Student: The target is CO dehydrogenase/acetyl-CoA synthase complex subunit epsilon, from a Candidatus Verstraetearchaeota archaeon.

Target sequence: MAYIPPWQTGAVYGAHMALPIKGEAAGVLIMRAKNPLLVIGHEAKDAKVGEQGYLNFLVRLARTCNLPVVATANLVKELKARKLRQVYSISALELLNKLHSPEWSVNGLGRHDLVIFAGLQYQLQMQILSSIKHFAKGIKTMTLDRYFYANADYSFPNLSEETWQSTLNSLLSSVEEFRRKMKSVS

Starting minibinder: DSEEERLIEDLKQNIDRLEEELDELMDDPDASPEEKEDIIEDLKNAYDLYFKYAEKFEESRRQ

Folding the sequences together gives this model.
Amino acid sequence: MAYIPPWQTGAVYGAHMALPIKGEAAGVLIMRAKNPLLVIGHEAKDAKVGEQGYLNFLVRLARTCNLPVVATANLVKELKARKLRQVYSISALELLNKLHSPEWSVNGLGRHDLVIFAGLQYQLQMQILSSIKHFAKGIKTMTLDRYFYANADYSFPNLSEETWQSTLNSLLSSVEEFRRKMKSVS
Amino acid sequence: DSEEERLIEDLKQNIDRLEEELDELMDDPDASPEEKEDIIEDLKNAYDLYFKYAEKFEESRRQ
């Protein structure tokens, strides 16, 4: 089965591939979203970003942006131990079903207009992203993983470990600057 | 005061326009990656401009 690289346009007739983005752009897209949702899969637990854990980065992101987090039950306990308060145990398939309902959100603050995926098993994450793109109107998706996810709306390109680390750091800097400016005018 | 309110509203409306353009481009299979990247950069700059003037007017009111 051939994987079509993200830089080849027209690879899938009638569908569009994810836009490859940089860390700063990811930060802007997250902060401008009305009700962004972070979905963390079990593979995030063991992945590393430089010397730090990927899960630790995701916790920092969720706290900085005040994001609700959906995770599998075995991760919810760990995330709560890391002091995340908005953590919900919802399976990937249950989440997909709920996102089809235009009035559903995990926190009751309106439809999730951006759903951010990190660390689900590759095949499962690609299938969920494809389903959302085809069936969940009004929802855009983003992935933060090191490899390109063509079925997302926004994805990092394939990145070396070093570039992935700097990209995630740039994302964090972008959201923190945006948040600070928002607070200074409120 | 009302001029400040109109400027801020115009900046917000420009942000809203750019948000709509981004949504349209992201759903358009013929839109190039460069067009999408340009709109995202425009949106970032629009937010920066909004924050700049909103901060300026808050400072002016406190003097």

Tutor: All structures and binding effects here are computed predictions, not laboratory measurements.

Student: The first candidate changes the binder by M26→F, F51→M and E55→D. M26 rests on target D153 and Y154, F51 on target F178, K181, M182 and V185, and E55 on target S184. Does it enhance predicted binding?

Tutor: No, it greatly reduces it. The binder docks differently, with F26 on target E24, A25 and V28, M51 on target P6, Y13 and M17, and D55 grazing Y13. Disturbed packing may be responsible, but no single substitution can be blamed.

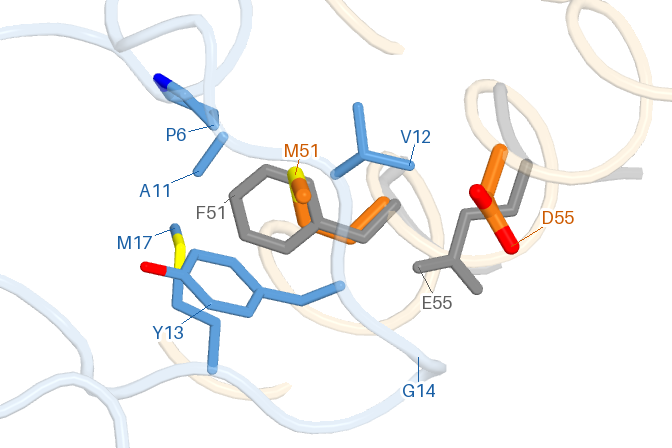
F51→M and E55→D in the new pose, with old side chains overlaid in gray, new ones in orange, and target residues including P6, Y13 and M17 in blue. Only one of the repeated predictions is pictured each time, with dashes for its possible hydrogen bonds; the text goes by what most predictions agree on, which may be fewer bonds.

Student: Binder L22 grazes target L29 and Y154, K36 lies against target L19, and L43 brushes target R32. Tell me what L22→I, K36→L and L43→N do to affinity.

Tutor: They lower predicted affinity sharply. No reliable docking emerges, so contacts cannot explain why.

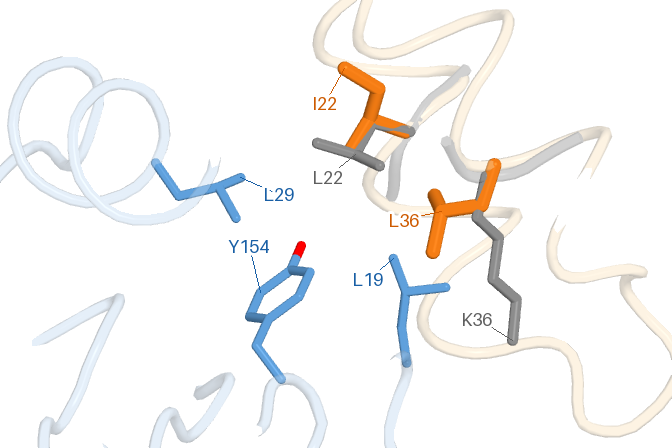
L22→I and K36→L overlaid on the parent's pose, near target L19, L29 and Y154.

Student: Binder D27 forms a salt bridge with target K140, while P33 and E37 skim the target loop around L19. How should D27→E, P33→N and E37→I rank against the parent?

Tutor: About level in predicted binding, though the pose differs. E27 has no stable partner, N33 hydrogen-bonds to target F178's backbone, and I37 meets target R32 and F178. New contacts may offset lost ones. The starting design remains the parent.

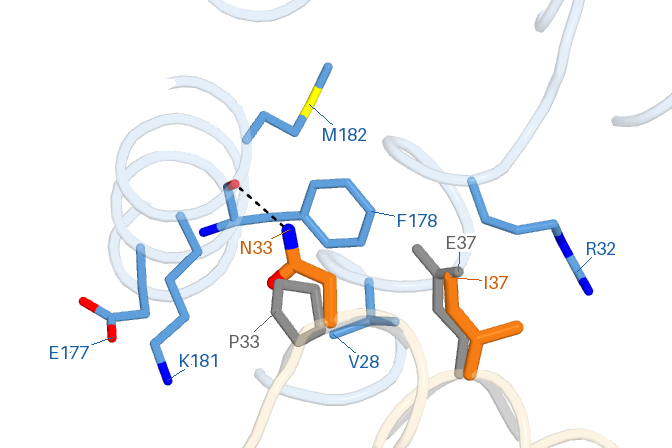
E37→I and P33→N in the new pose, near target R32 and F178.

Student: How would you describe the impact of E19→D, Y47→R and F51→Y? Binder E19 pairs with target R32, Y47 rests on target R32 and F178, and F51 covers the target's F178 helix.

Tutor: Strongly negative, the predictions suggest. The binder relocates, and none of the new residues holds a contact. Altering both aromatic side chains may remove its anchor.

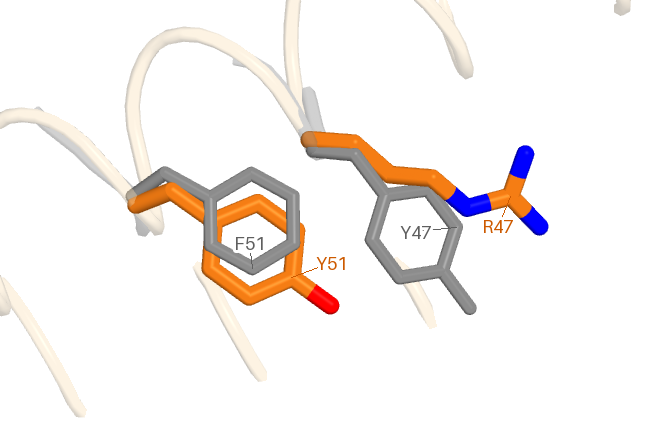
F51→Y and Y47→R in the new pose, with no target residue close enough to draw.

Student: Does combining E19→W, L43→E and E55→L enhance binding? In the parent, E19 bridges to target R32, L43 grazes it, and E55 touches target S184.

Tutor: No, predicted binding falls steeply, and the binder's placement is uncertain. Tryptophan cannot keep the salt bridge, which may contribute.

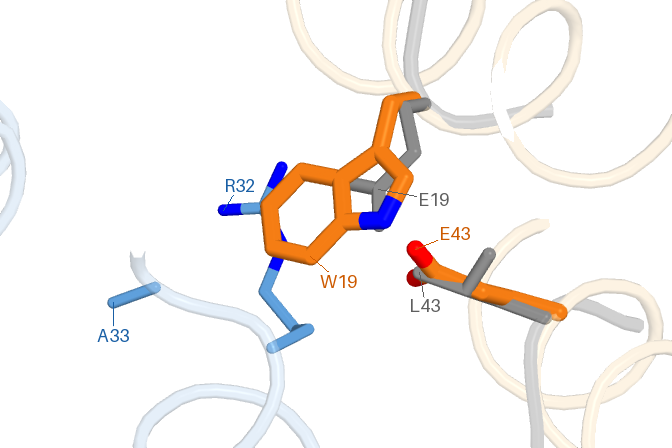
E19→W and L43→E overlaid on the parent's pose, near target R32 and A33.

Student: Tell me what E19→D alone does to affinity. It shortens the first-helix acid that pairs with target R32.

Tutor: It raises predicted affinity, and this candidate becomes the parent. D19 keeps the salt bridge and adds a backbone hydrogen bond with R32. Binder L43 settles against target V28 and R32, although E55 loses its packing against target S184. The shorter acid probably permits a closer fit, suggesting that the earlier loss involved Y47→R, F51→Y or both.

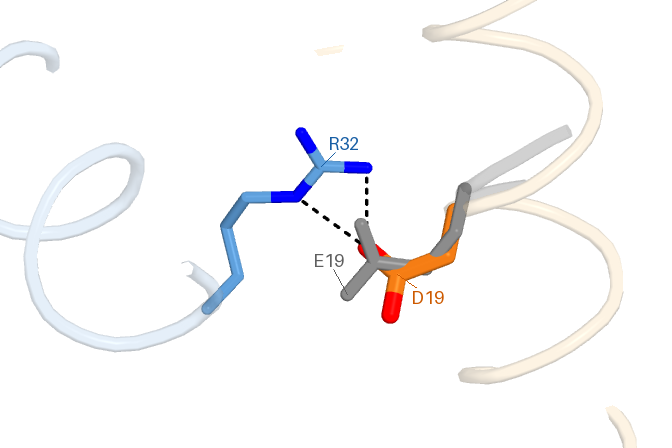
E19→D beside target R32.

Student: How should K44→R rank against this parent? K44, on the binder's second helix, leans on target V28.

Tutor: Far below it in predicted binding. The pose shifts, with R44 contacting target L19 and hydrogen-bonding to the backbones of target M17 and D153. The charge is unchanged, so arginine's broader tip may fit the original site poorly.

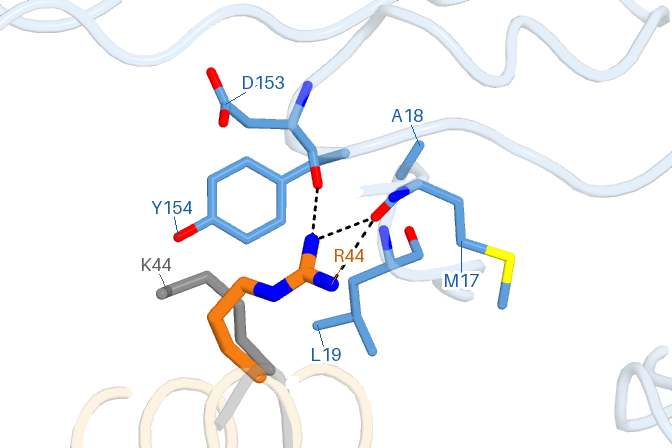
K44→R in the new pose, near target M17, L19 and D153.

Student: Binder E37 only brushes target L19 and P20. How would you describe the impact of E37→G?

Tutor: Negligible in the prediction, so the parent stays. G37 makes no lasting contact, and the glutamate probably contributes little.

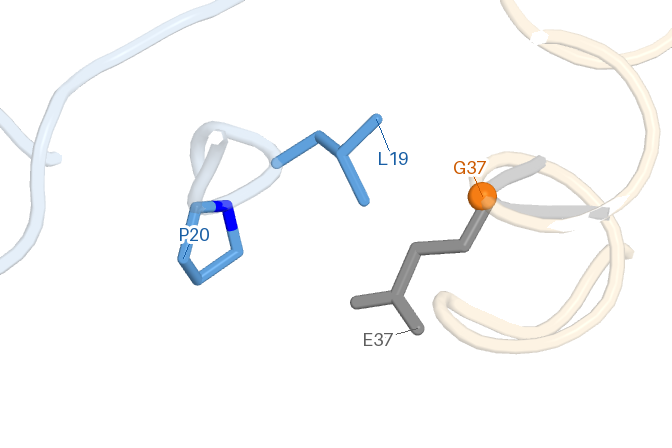
E37→G near target L19 and P20.

Student: Does combining Q13→K, E37→L and E58→Q enhance binding? Binder Q13 has no regular partner, E37 skims that same loop, and E58 rests on target V185.

Tutor: No, it reduces predicted binding greatly. K13 stays free, L37 meets target L19, and Q58 keeps target V185 while adding a hydrogen bond to its backbone. Binder E55 loses a hydrogen bond to target S184, but the contacts hardly explain so large a drop.

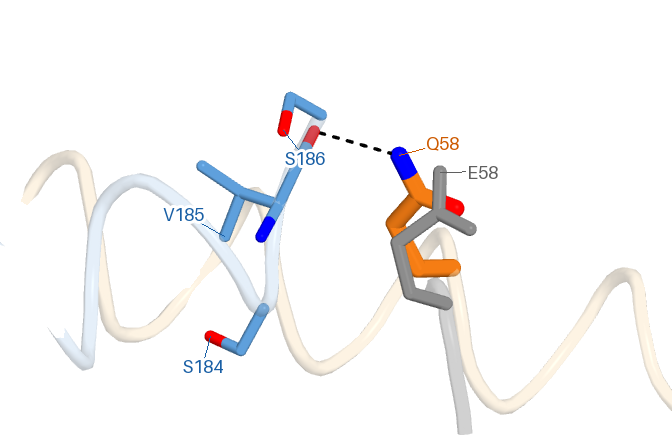
E58→Q near target S184, V185 and S186.

Student: Tell me what K44→Y does to affinity, replacing the lysine against target V28.

Tutor: It lowers predicted affinity severely, leaving no dependable pose. Together with the arginine result, this suggests that the site suits lysine's slender, flexible chain.

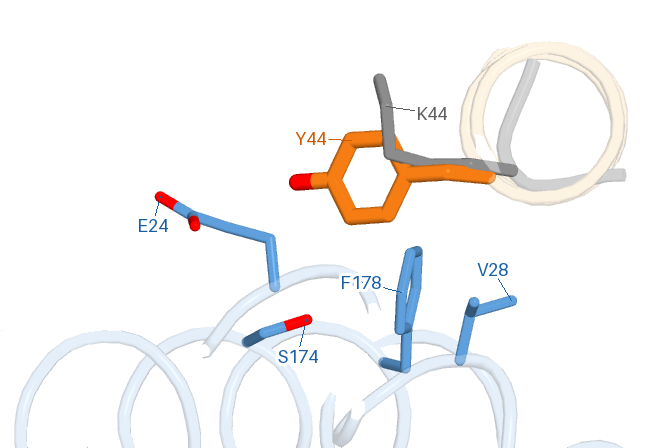
K44→Y near target E24, V28 and F178.

Student: How should P33→N alone rank? This proline begins the binder's second helix and just reaches target L19.

Tutor: Above the parent in predicted binding, so it is carried forward with D19. N33 lies more fully against L19, which may secure this end of the helix.

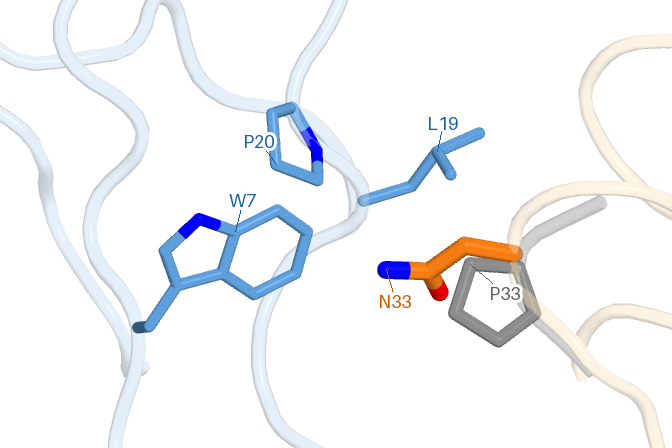
P33→N near target W7, L19 and P20.

Student: How would you describe the impact of Y47→E, replacing the ring against target R32 and F178?

Tutor: Negative, by the prediction. E47 keeps both neighbours and forms a salt bridge with R32, as does binder D16. However, binder D19 loses its backbone hydrogen bond with R32, D23 its salt bridge there, and L43 its contact with target V28. Another acid may compete for an arginine that is already well paired, while offering less nonpolar surface.

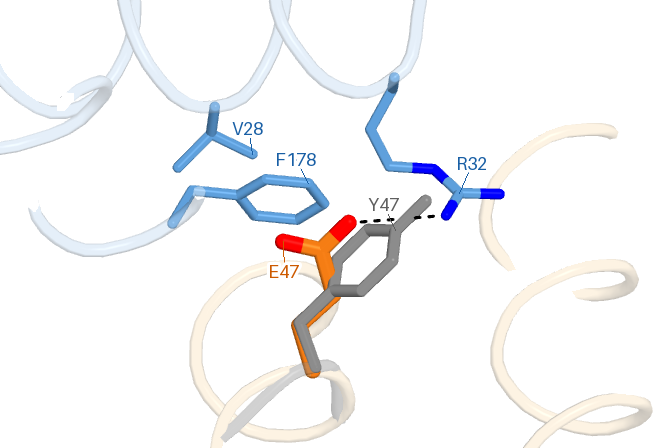
Y47→E near target V28, R32 and F178.

Student: Binder E59 has no consistent contact with the target. Does E59→D enhance binding?

Tutor: No, predicted binding is essentially unaltered, and the parent stays. D59 also lacks a partner, so its length probably matters little.

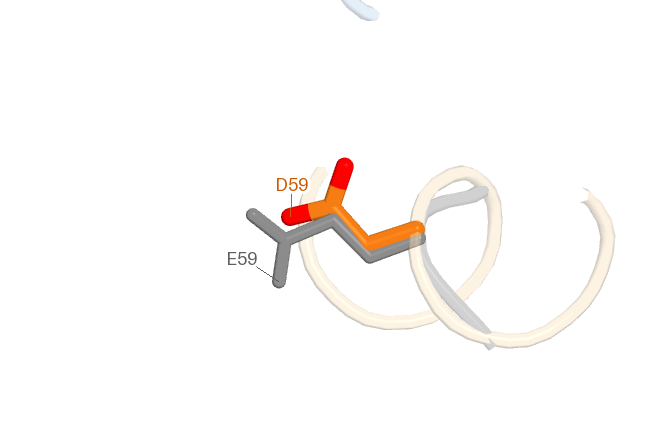
E59→D, with no target residue close enough to draw.

Student: Tell me what M26→F, E37→V and I40→L do to affinity. Binder M26 contacts target D153 and Y154, E37 grazes target L19 and P20, and I40 sits on target A25 and L29.

Tutor: They lower predicted affinity drastically. F26 meets target L19 and Y154, V37 brushes L19, and L40 retains only L29. Binder D19's backbone bond and L43's packing with target R32 disappear, as does F51's contact with target V185. Shape seems to matter beyond hydrophobicity, though the individual effects cannot be separated.

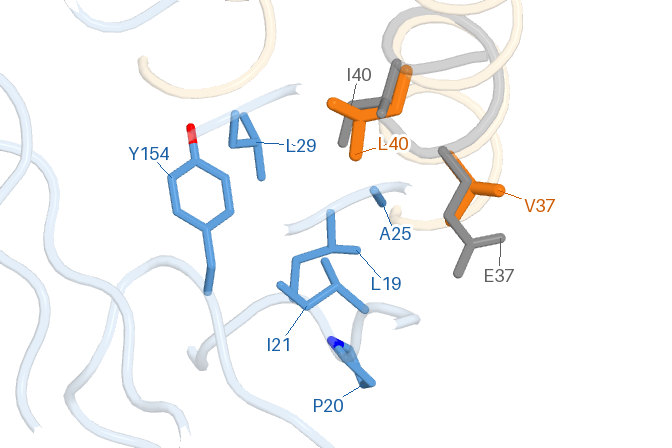
I40→L and E37→V near target L19, A25 and L29.

Student: How should F51→L rank against the parent? The ring spans target F178, K181, M182 and V185.

Tutor: Below it in predicted binding. L51 keeps the others but misses V185, probably because it is smaller. Binder L22 gains target R32 and Y47 gains target V28, while binder L43 loses both.

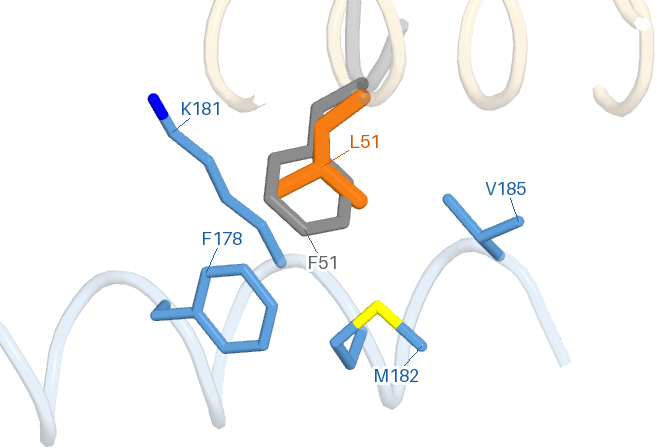
F51→L near target F178, K181, M182 and V185.

Student: How would you describe the impact of E37→L, Y47→W and S60→R? Binder E37 skims target L19 and P20, Y47 contacts target R32 and F178, and S60 has no stable partner.

Tutor: Positive in the prediction, making this the parent. L37 rests on target L19, W47 spans target F178 and M182, and R60 stays free. Binder L22 also gains target R32, and I40 gains target V28. Broader nonpolar packing plausibly helps, but no substitution earns the credit alone, and E37→L also appears in a much poorer candidate.

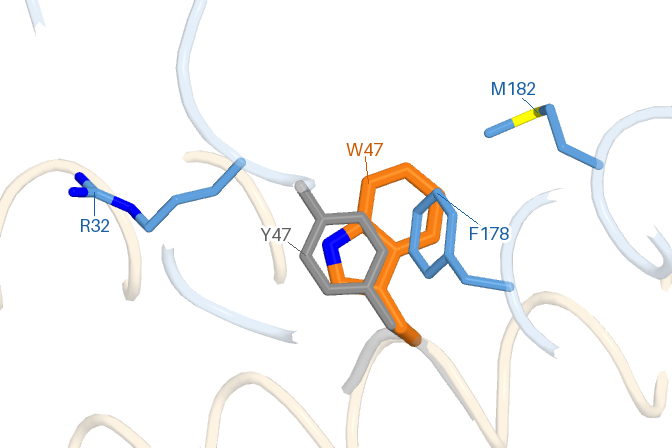
Y47→W near target R32, F178 and M182.

Student: Does E59→D enhance binding in this parent, where E59 still lacks a target partner?

Tutor: No, predicted binding is about the same. D59 again makes no lasting contact and is not kept.

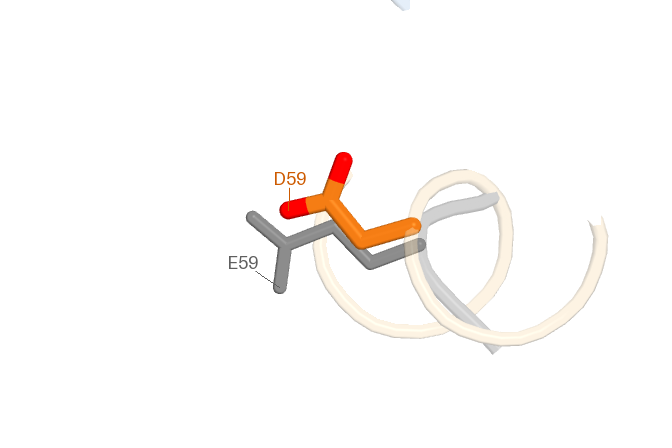
E59→D, with no target residue near enough to show.

Student: Which design is best overall?

Tutor: The one carrying E19→D, P33→N, E37→L, Y47→W and S60→R. It ranks far above the start in predicted binding, with a confidently modelled interface.

Its sequence: DSEEERLIEDLKQNIDRLDEELDELMDDPDASNEEKLDIIEDLKNAWDLYFKYAEKFEERRRQ

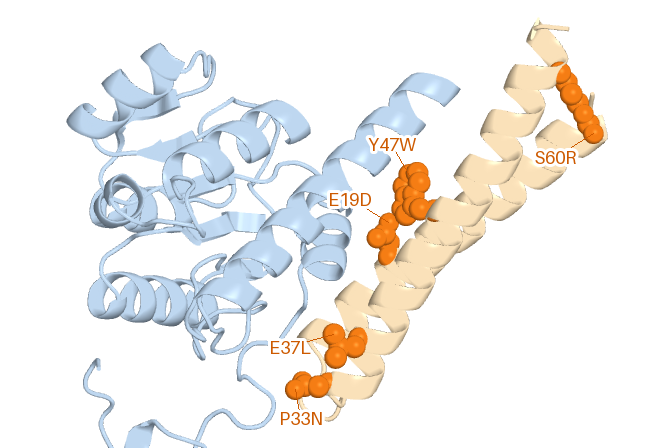
The final complex, with the target pale blue, the binder pale orange, and side chains that differ from the start as orange spheres.

Student: What does this target want from a binder?

Tutor: On the binder's first helix, the predictions favor aspartate at 19, joining D23 around target R32. The best design also keeps D27 paired with target K140, and M26 against target D153 and Y154.

On the second helix, they favor N33 against target L19, alongside K36 and L37. Aliphatic I40 and L43 cover the target helix around V28, where binder K44 also pairs with target E24. Large aromatics, W47 and F51, suit the nonpolar patch at target F178 and M182.

They argue against arginine or tyrosine at 44, glutamate at 47 and leucine at 51. Phenylalanine at 26 is suspect too, though it appears only in combinations. Even a substitution that preserves charge or hydrophobicity needs the shape to fit.